Q: The target is an OmpA family protein from Gammaproteobacteria.

Target sequence: MLARRVLIEGHTDSVGNAQSNQRLSERRADSVRSYLTRQGISPDRLSTSGMGEARPIATNEDASGRQQNRRVEVIIENAPDRSVGGS

Starting binder: QIRLTFPEAENELELDGERGYSEMTPVEFVQYVEENGEEGLSEEQKRIFRRLRRSLRKMLKDFRKELEENQ

Predicted complex (target, then binder):
Amino acid sequence: MLARRVLIEGHTDSVGNAQSNQRLSERRADSVRSYLTRQGISPDRLSTSGMGEARPIATNEDASGRQQNRRVEVIIENAPDRSVGGS
Amino acid sequence: QIRLTFPEAENELELDGERGYSEMTPVEFVQYVEENGEEGLSEEQKRIFRRLRRSLRKMLKDFRKELEENQ
Repeated sequence: MLARRVLIEGHTDSVGNAQSNQRLSERRADSVRSYLTRQGISPDRLSTSGMGEARPIATNEDASGRQQNRRVEVIIENAPDRSVGGS
Repeated sequence: QIRLTFPEAENELELDGERGYSEMTPVEFVQYVEENGEEGLSEEQKRIFRRLRRSLRKMLKDFRKELEENQ
């Protein structure tokens, strides 16, 4: 029985310095992981990554776009490769 | 590959005078209020909390459905 992997990505807008935004994005991802774990999802299938401000989905030039960039994406991967996928 | 997006609530920045809440993620805020109650929150904060909680519950339901369907 192979469980699907789940990647949790945190993101920020461009306000502030990049180092602080990296740490914030990591915190955002971790808070979602903590929530899912409390709800019974095995931590073994969860991975987190902070993307800082590097992957905007909207302009950072106005408040509306910055609000869209402040987000967490939860990515459920397809079932693990059933064929030879080794290196 | 299934991608679910959970946007941050705009209230983080709108709570300029409430630095503790403005520094929380939406998830942290919901969990904090669930543990401590809604007492002390403004009416706007209560509205935001209830909206965020509803969104989290929906996201969790969708998330579990995707995982269970393929188990």

All structures and binding outcomes here are computed, not measured.

Is it correct that the E66A mutant outperforms the starting binder?

A: No, predicted binding is on par. Binder Glu66, in helix 3, rests against target Ile76 and has a backbone hydrogen bond with Arg4. Alanine only grazes Ile76, so those contacts appear dispensable. The starting binder remains the working design.

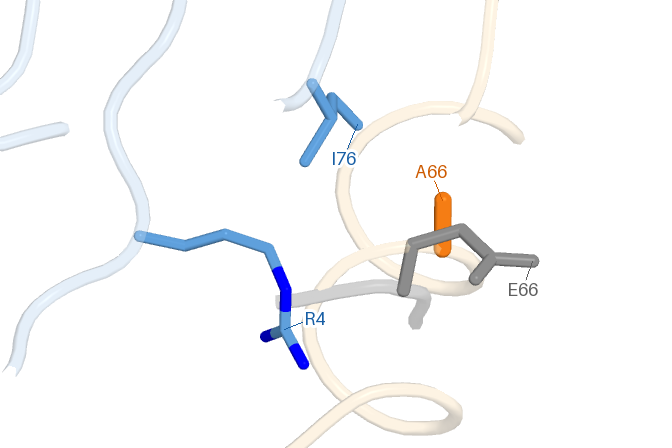
E66A near target Arg4 and Ile76, with the old side chain gray, the new one orange and target residues blue. Each close-up shows one of several predicted models, with close polar atoms joined by dashes; the discussion ignores those that don't recur across predictions.

Q: If we swap in A9G and Q31M, does the binder hold on any differently?

A: Yes, it is predicted to hold on better. In helix 2, Gln31 lies against target Tyr35, while methionine also reaches Ser34 and Arg38. Its flexible, nonpolar chain plausibly suits this helical surface. Binder loop position 9 goes from brushing target Gln67 to brushing Arg28 and Arg70 too. Either mutation could be responsible, and both enter the working design.

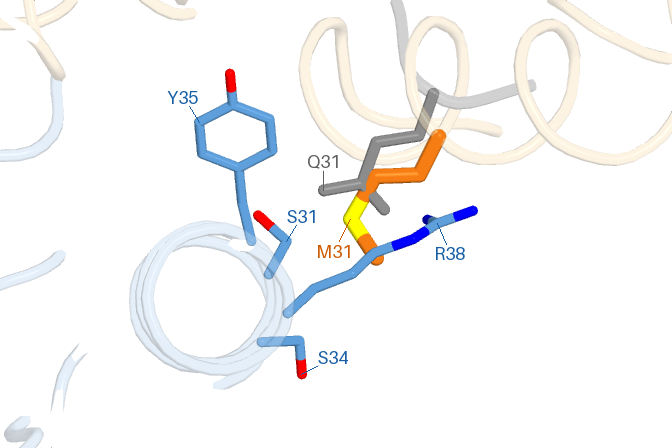
Q31M beside target Ser34, Tyr35 and Arg38.

Q: Up, down or flat: how do S22G and F63L affect binding?

A: Up, by prediction. Binder loop position 22 has no lasting target contact either way. In helix 3, Phe63 meets target Val6, Leu36, Ile41, Val74 and Ile76; leucine keeps Leu36, Ile41 and Ile76. A smaller hydrophobic group may fit more comfortably, or glycine may relax the loop. Both are kept.

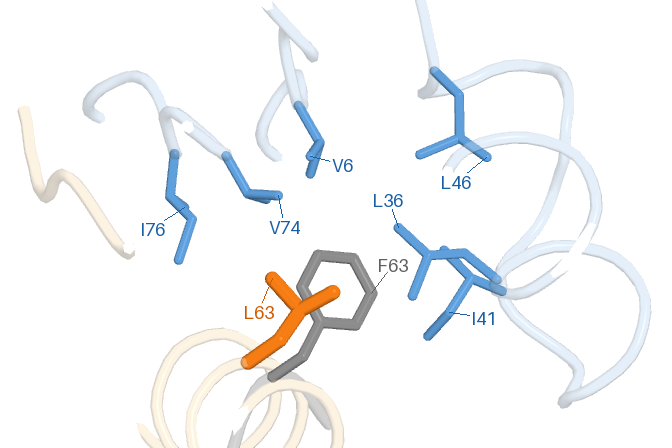
F63L among target Val6, Leu36, Ile41, Val74 and Ile76.

Q: Claim: the E10T mutant and the working design bind about equally. True or false?

A: True, as modelled. The binder's loop residue Glu10 only skims target Gln67 and Arg70, and threonine skims Gln67 alone, so little seems at stake in this design. Glu10 stays.

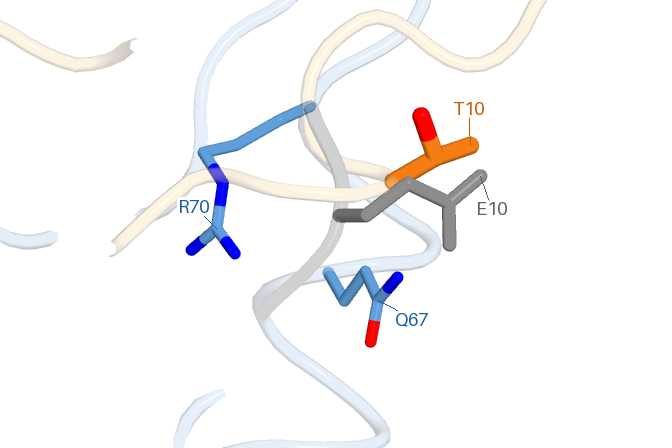
E10T near target Gln67 and Arg70.

Q: Do I2P and E14P strengthen the binder's hold?

A: No, predicted binding stays roughly level. In the binder's strand, proline preserves both Ile2's backbone hydrogen bond and its packing with target Ile76. Position 14, in helix 1, has no persistent target contact before or after. Neither is adopted.

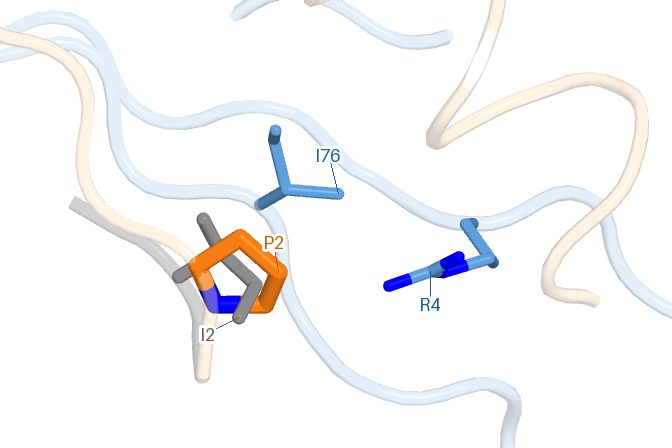
I2P beside target Arg4 and Ile76.

Q: Imagine the working design with E23L and M31R. How would its affinity compare?

A: Lower, in the prediction. Binder loop position 23 keeps its backbone hydrogen bond to target Arg27. Arg31 gives up methionine's packing on target Tyr35 and hydrogen-bonds to Ser34, but brings positive charge close to Arg38. Binder Leu60 also leaves Tyr35, though contacts form elsewhere. Repulsion is a plausible cause, but E23L may contribute. Both are dropped.

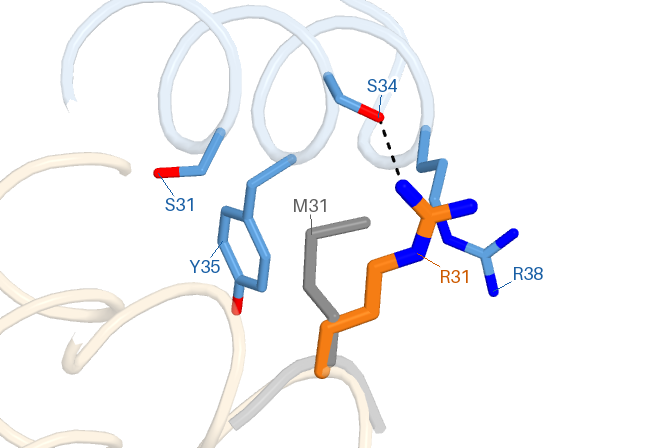
M31R beside target Ser34, Tyr35 and Arg38.

Q: Would it be correct to say V27P outperforms the working design?

A: No, the two are computed to be on par. Near the start of helix 2, where proline is often tolerated, either residue nestles against target Ser31 and Val32. A compact nonpolar group seems sufficient. Val27 remains.

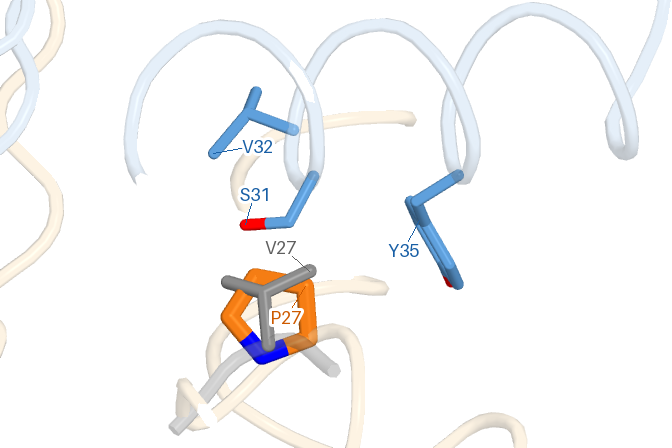
V27P near target Ser31, Val32 and Tyr35.

Q: With E34D and L67A swapped in, does the hold change?

A: Yes, the modelled hold loosens. In helix 3, Leu67 leans on target Arg45, whereas alanine makes only glancing contact with Arg4, Arg45 and Ile76. In helix 2, aspartate loses Glu34's faint contact with target Tyr35 and Arg38. Either shortening could matter, despite new packing by binder Arg3 and Met59. Neither is kept.

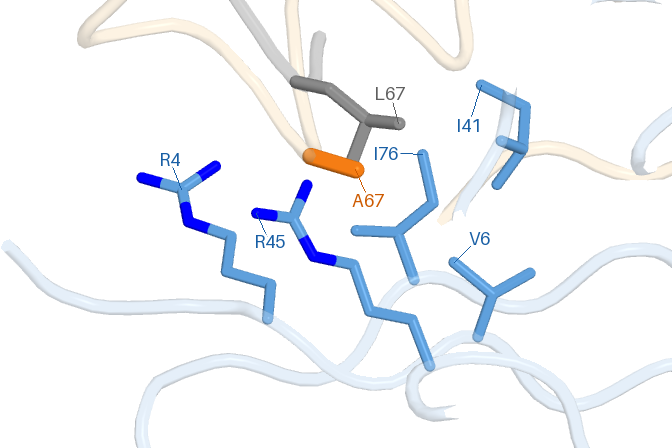
L67A near target Arg4, Val6, Arg45 and Ile76.

Q: Up, down or flat for I2P with F6L?

A: Flat, according to the prediction. Pro2 again preserves the contacts with target Ile76, and Leu6 retains Phe6's backbone hydrogen bond with target Val72. The strand pairing survives, which suggests an aromatic ring is unnecessary here. The working design is unchanged.

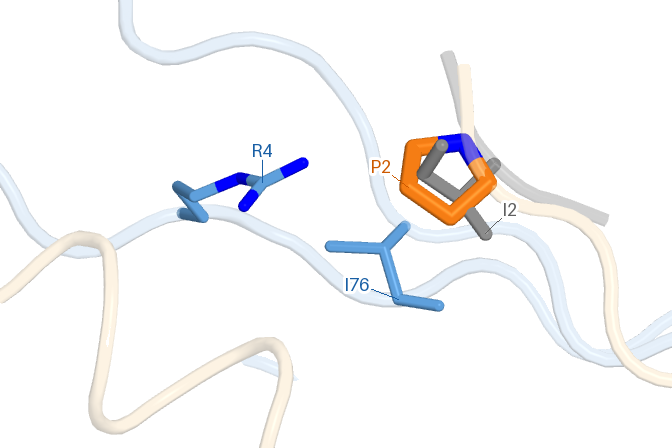
I2P near target Arg4 and Ile76.

Q: Claim: E23G binds about as well as the working design. True or false?

A: False; it is predicted to bind better. This loop position hydrogen-bonds to target Arg27 through its backbone either way. Elsewhere, binder Gly9 gains a backbone hydrogen bond to target Arg70, and binder Thr25 stops packing on Arg28. Glycine's flexibility may let the loop settle differently, but the contacts give no clear explanation. E23G joins the working design.

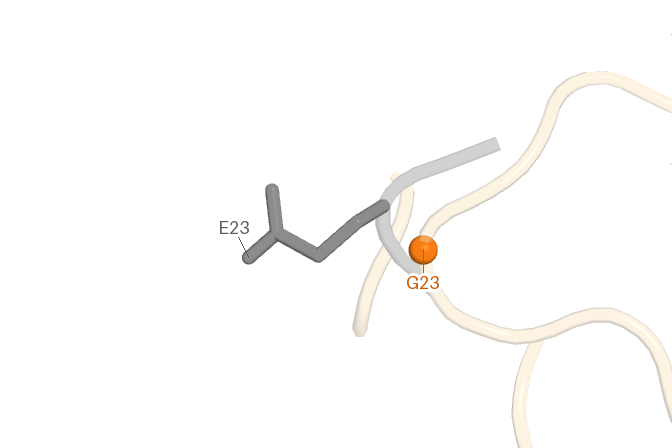
E23G, with no target residue close enough to be drawn.

Q: Does pairing P7E with L56K strengthen binding?

A: No, predicted binding weakens. In the strand, Pro7 lightly touches target Gln67, Arg70 and Arg71, while glutamate settles against Gln67. In helix 3, lysine meets target Tyr35 as Leu56 does. Some contacts even appear elsewhere. Losing proline's rigidity or putting charge in a hydrophobic spot could be the cost. Both are discarded.

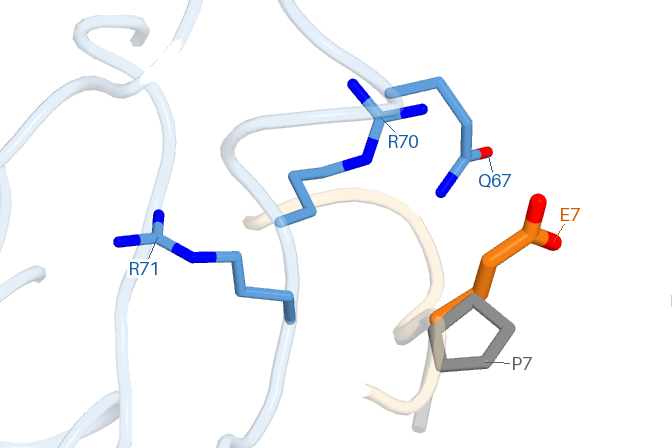
P7E near target Gln67, Arg70 and Arg71.

Q: Picture a version differing only by E10R and E28P. How does its affinity compare?

A: Its expected affinity is far lower. In the current working design, Glu10 forms a salt bridge with target Arg70; arginine puts like charge there instead. In helix 2, Glu28 forms a salt bridge with target Arg27, whereas proline just sits against Ser31. Binder Gly23 also loses its bond to Arg27. Either lost charge pair could hurt, and both glutamates stay.

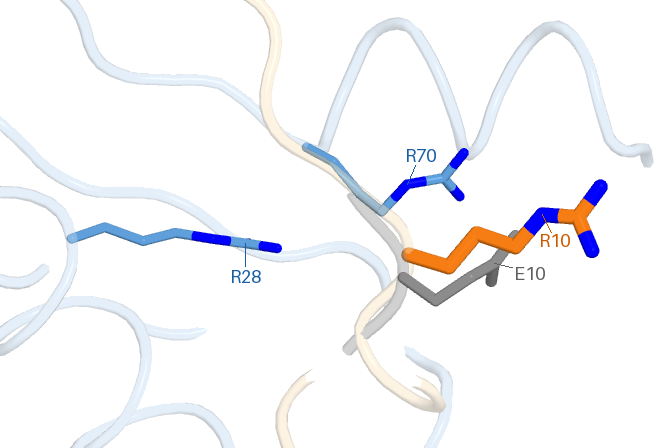
E10R near target Arg28 and Arg70.

Q: Is it correct that E28Y alone outperforms the working design?

A: No, it is predicted to do far worse. Tyrosine lies against target Ser31, giving up Glu28's packing and salt bridge with Arg27. Binder Thr25 regains contact with target Arg28, evidently without compensating. This lone mutation suggests that the negative charge matters, consistent with the proline result. Glu28 is retained.

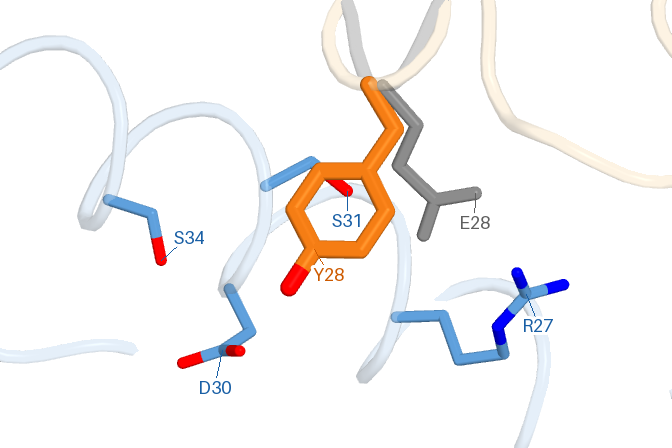
E28Y near target Arg27, Asp30, Ser31 and Ser34.

Q: If we swap in E8D and M24A, is the hold any different?

A: Yes, it is computed to be much weaker. Binder loop residue Glu8 fits against target Arg28, Arg70, Arg71 and Val72. Aspartate keeps the Arg28 salt bridge and the backbone bond with Arg70, but loses packing on Arg70 and a backbone hydrogen bond to Gln67. Binder loop position 24 only grazes target Arg27 either way. Glutamate's reach may matter, although Met24 could be supporting the binder's fold. Neither mutation is kept.

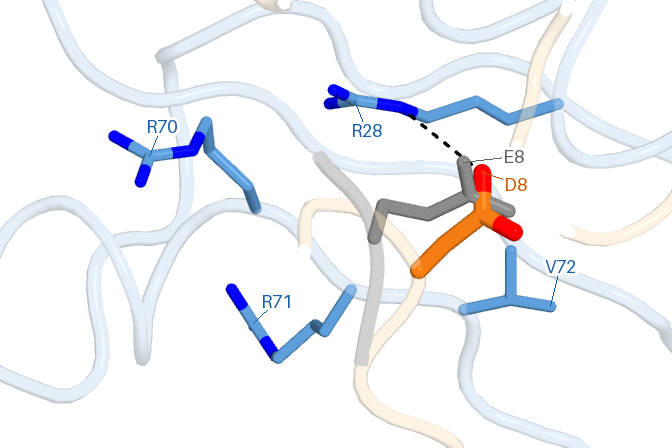
E8D among target Arg28, Arg70, Arg71 and Val72.

Q: Up, down or flat with P7W and G23D?

A: Down, as modelled. Tryptophan replaces Pro7's light contacts with packing on target Ile57, Gln68 and Arg71, and Asp23 keeps the backbone bond to target Arg27. More contact evidently need not help. Losing proline's stiffness or glycine's freedom may be responsible, so both stay.

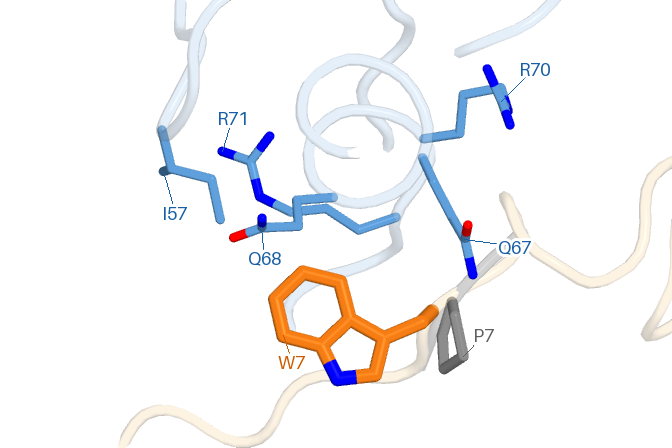
P7W near target Ile57, Gln68 and Arg71.

Q: Claim: I2G with T25S binds about as well as the working design. True or false?

A: False; predicted binding is far worse. Gly2 keeps the backbone bond with target Ile76 but no longer packs against it, and binder Gln1 comes away from Ile75. In the loop, Thr25 brushes target Arg27, Arg28 and Ser31, serine only Ser31. Since proline is tolerated at position 2, glycine may fray the strand, though T25S could share the blame. Both are left out.

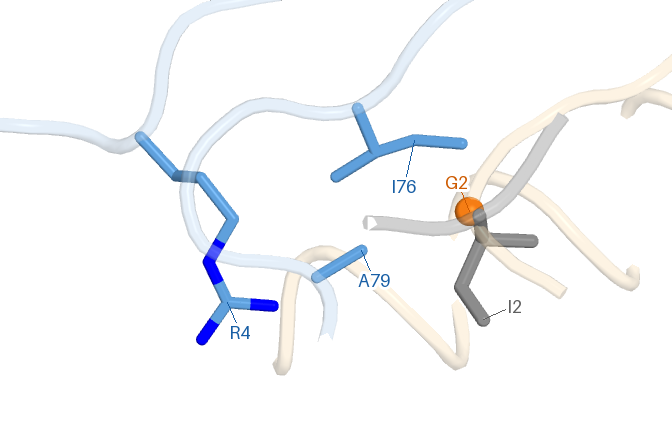
I2G near target Arg4, Ile76 and Ala79.

Q: Which design is best overall?

A: The one carrying A9G, S22G, E23G, Q31M and F63L, which is predicted to bind far better than the start.

Final binder: QIRLTFPEGENELELDGERGYGGMTPVEFVMYVEENGEEGLSEEQKRIFRRLRRSLRKMLKDLRKELEENQ

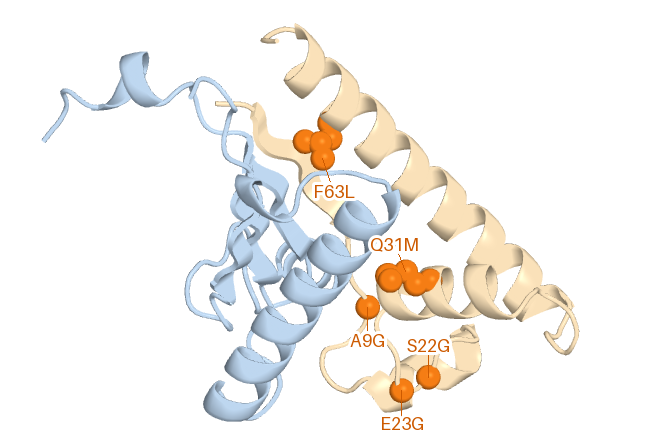
The final complex, with the target pale blue, the binder pale orange and side chains that differ from the start as orange spheres.

Q: What does this target want from a binder?

A: The predictions favor a strand whose positions 2, 4 and 6 pair by backbone with target Ile76, Val74 and Val72, with a side chain at 2 to cover Ile76.

They favor acidic residues facing the target's arginines: most clearly binder Glu28 against Arg27, and probably Glu8 against Arg28 and Glu10 against Arg70. Nonpolar groups suit the binder's helices: a compact one at 27, Met31 and Leu56 on target Tyr35, Leu63 among Leu36, Ile41 and Ile76, and Leu67 by Arg45. Glycine is favored at 23, and possibly at 9 and 22.

Above all, they argue against replacing Glu28. Evidence from paired mutations also cautions against positive charge at 10, 31 or 56, shorter side chains at 8 or 67, replacing Pro7, and glycine at 2.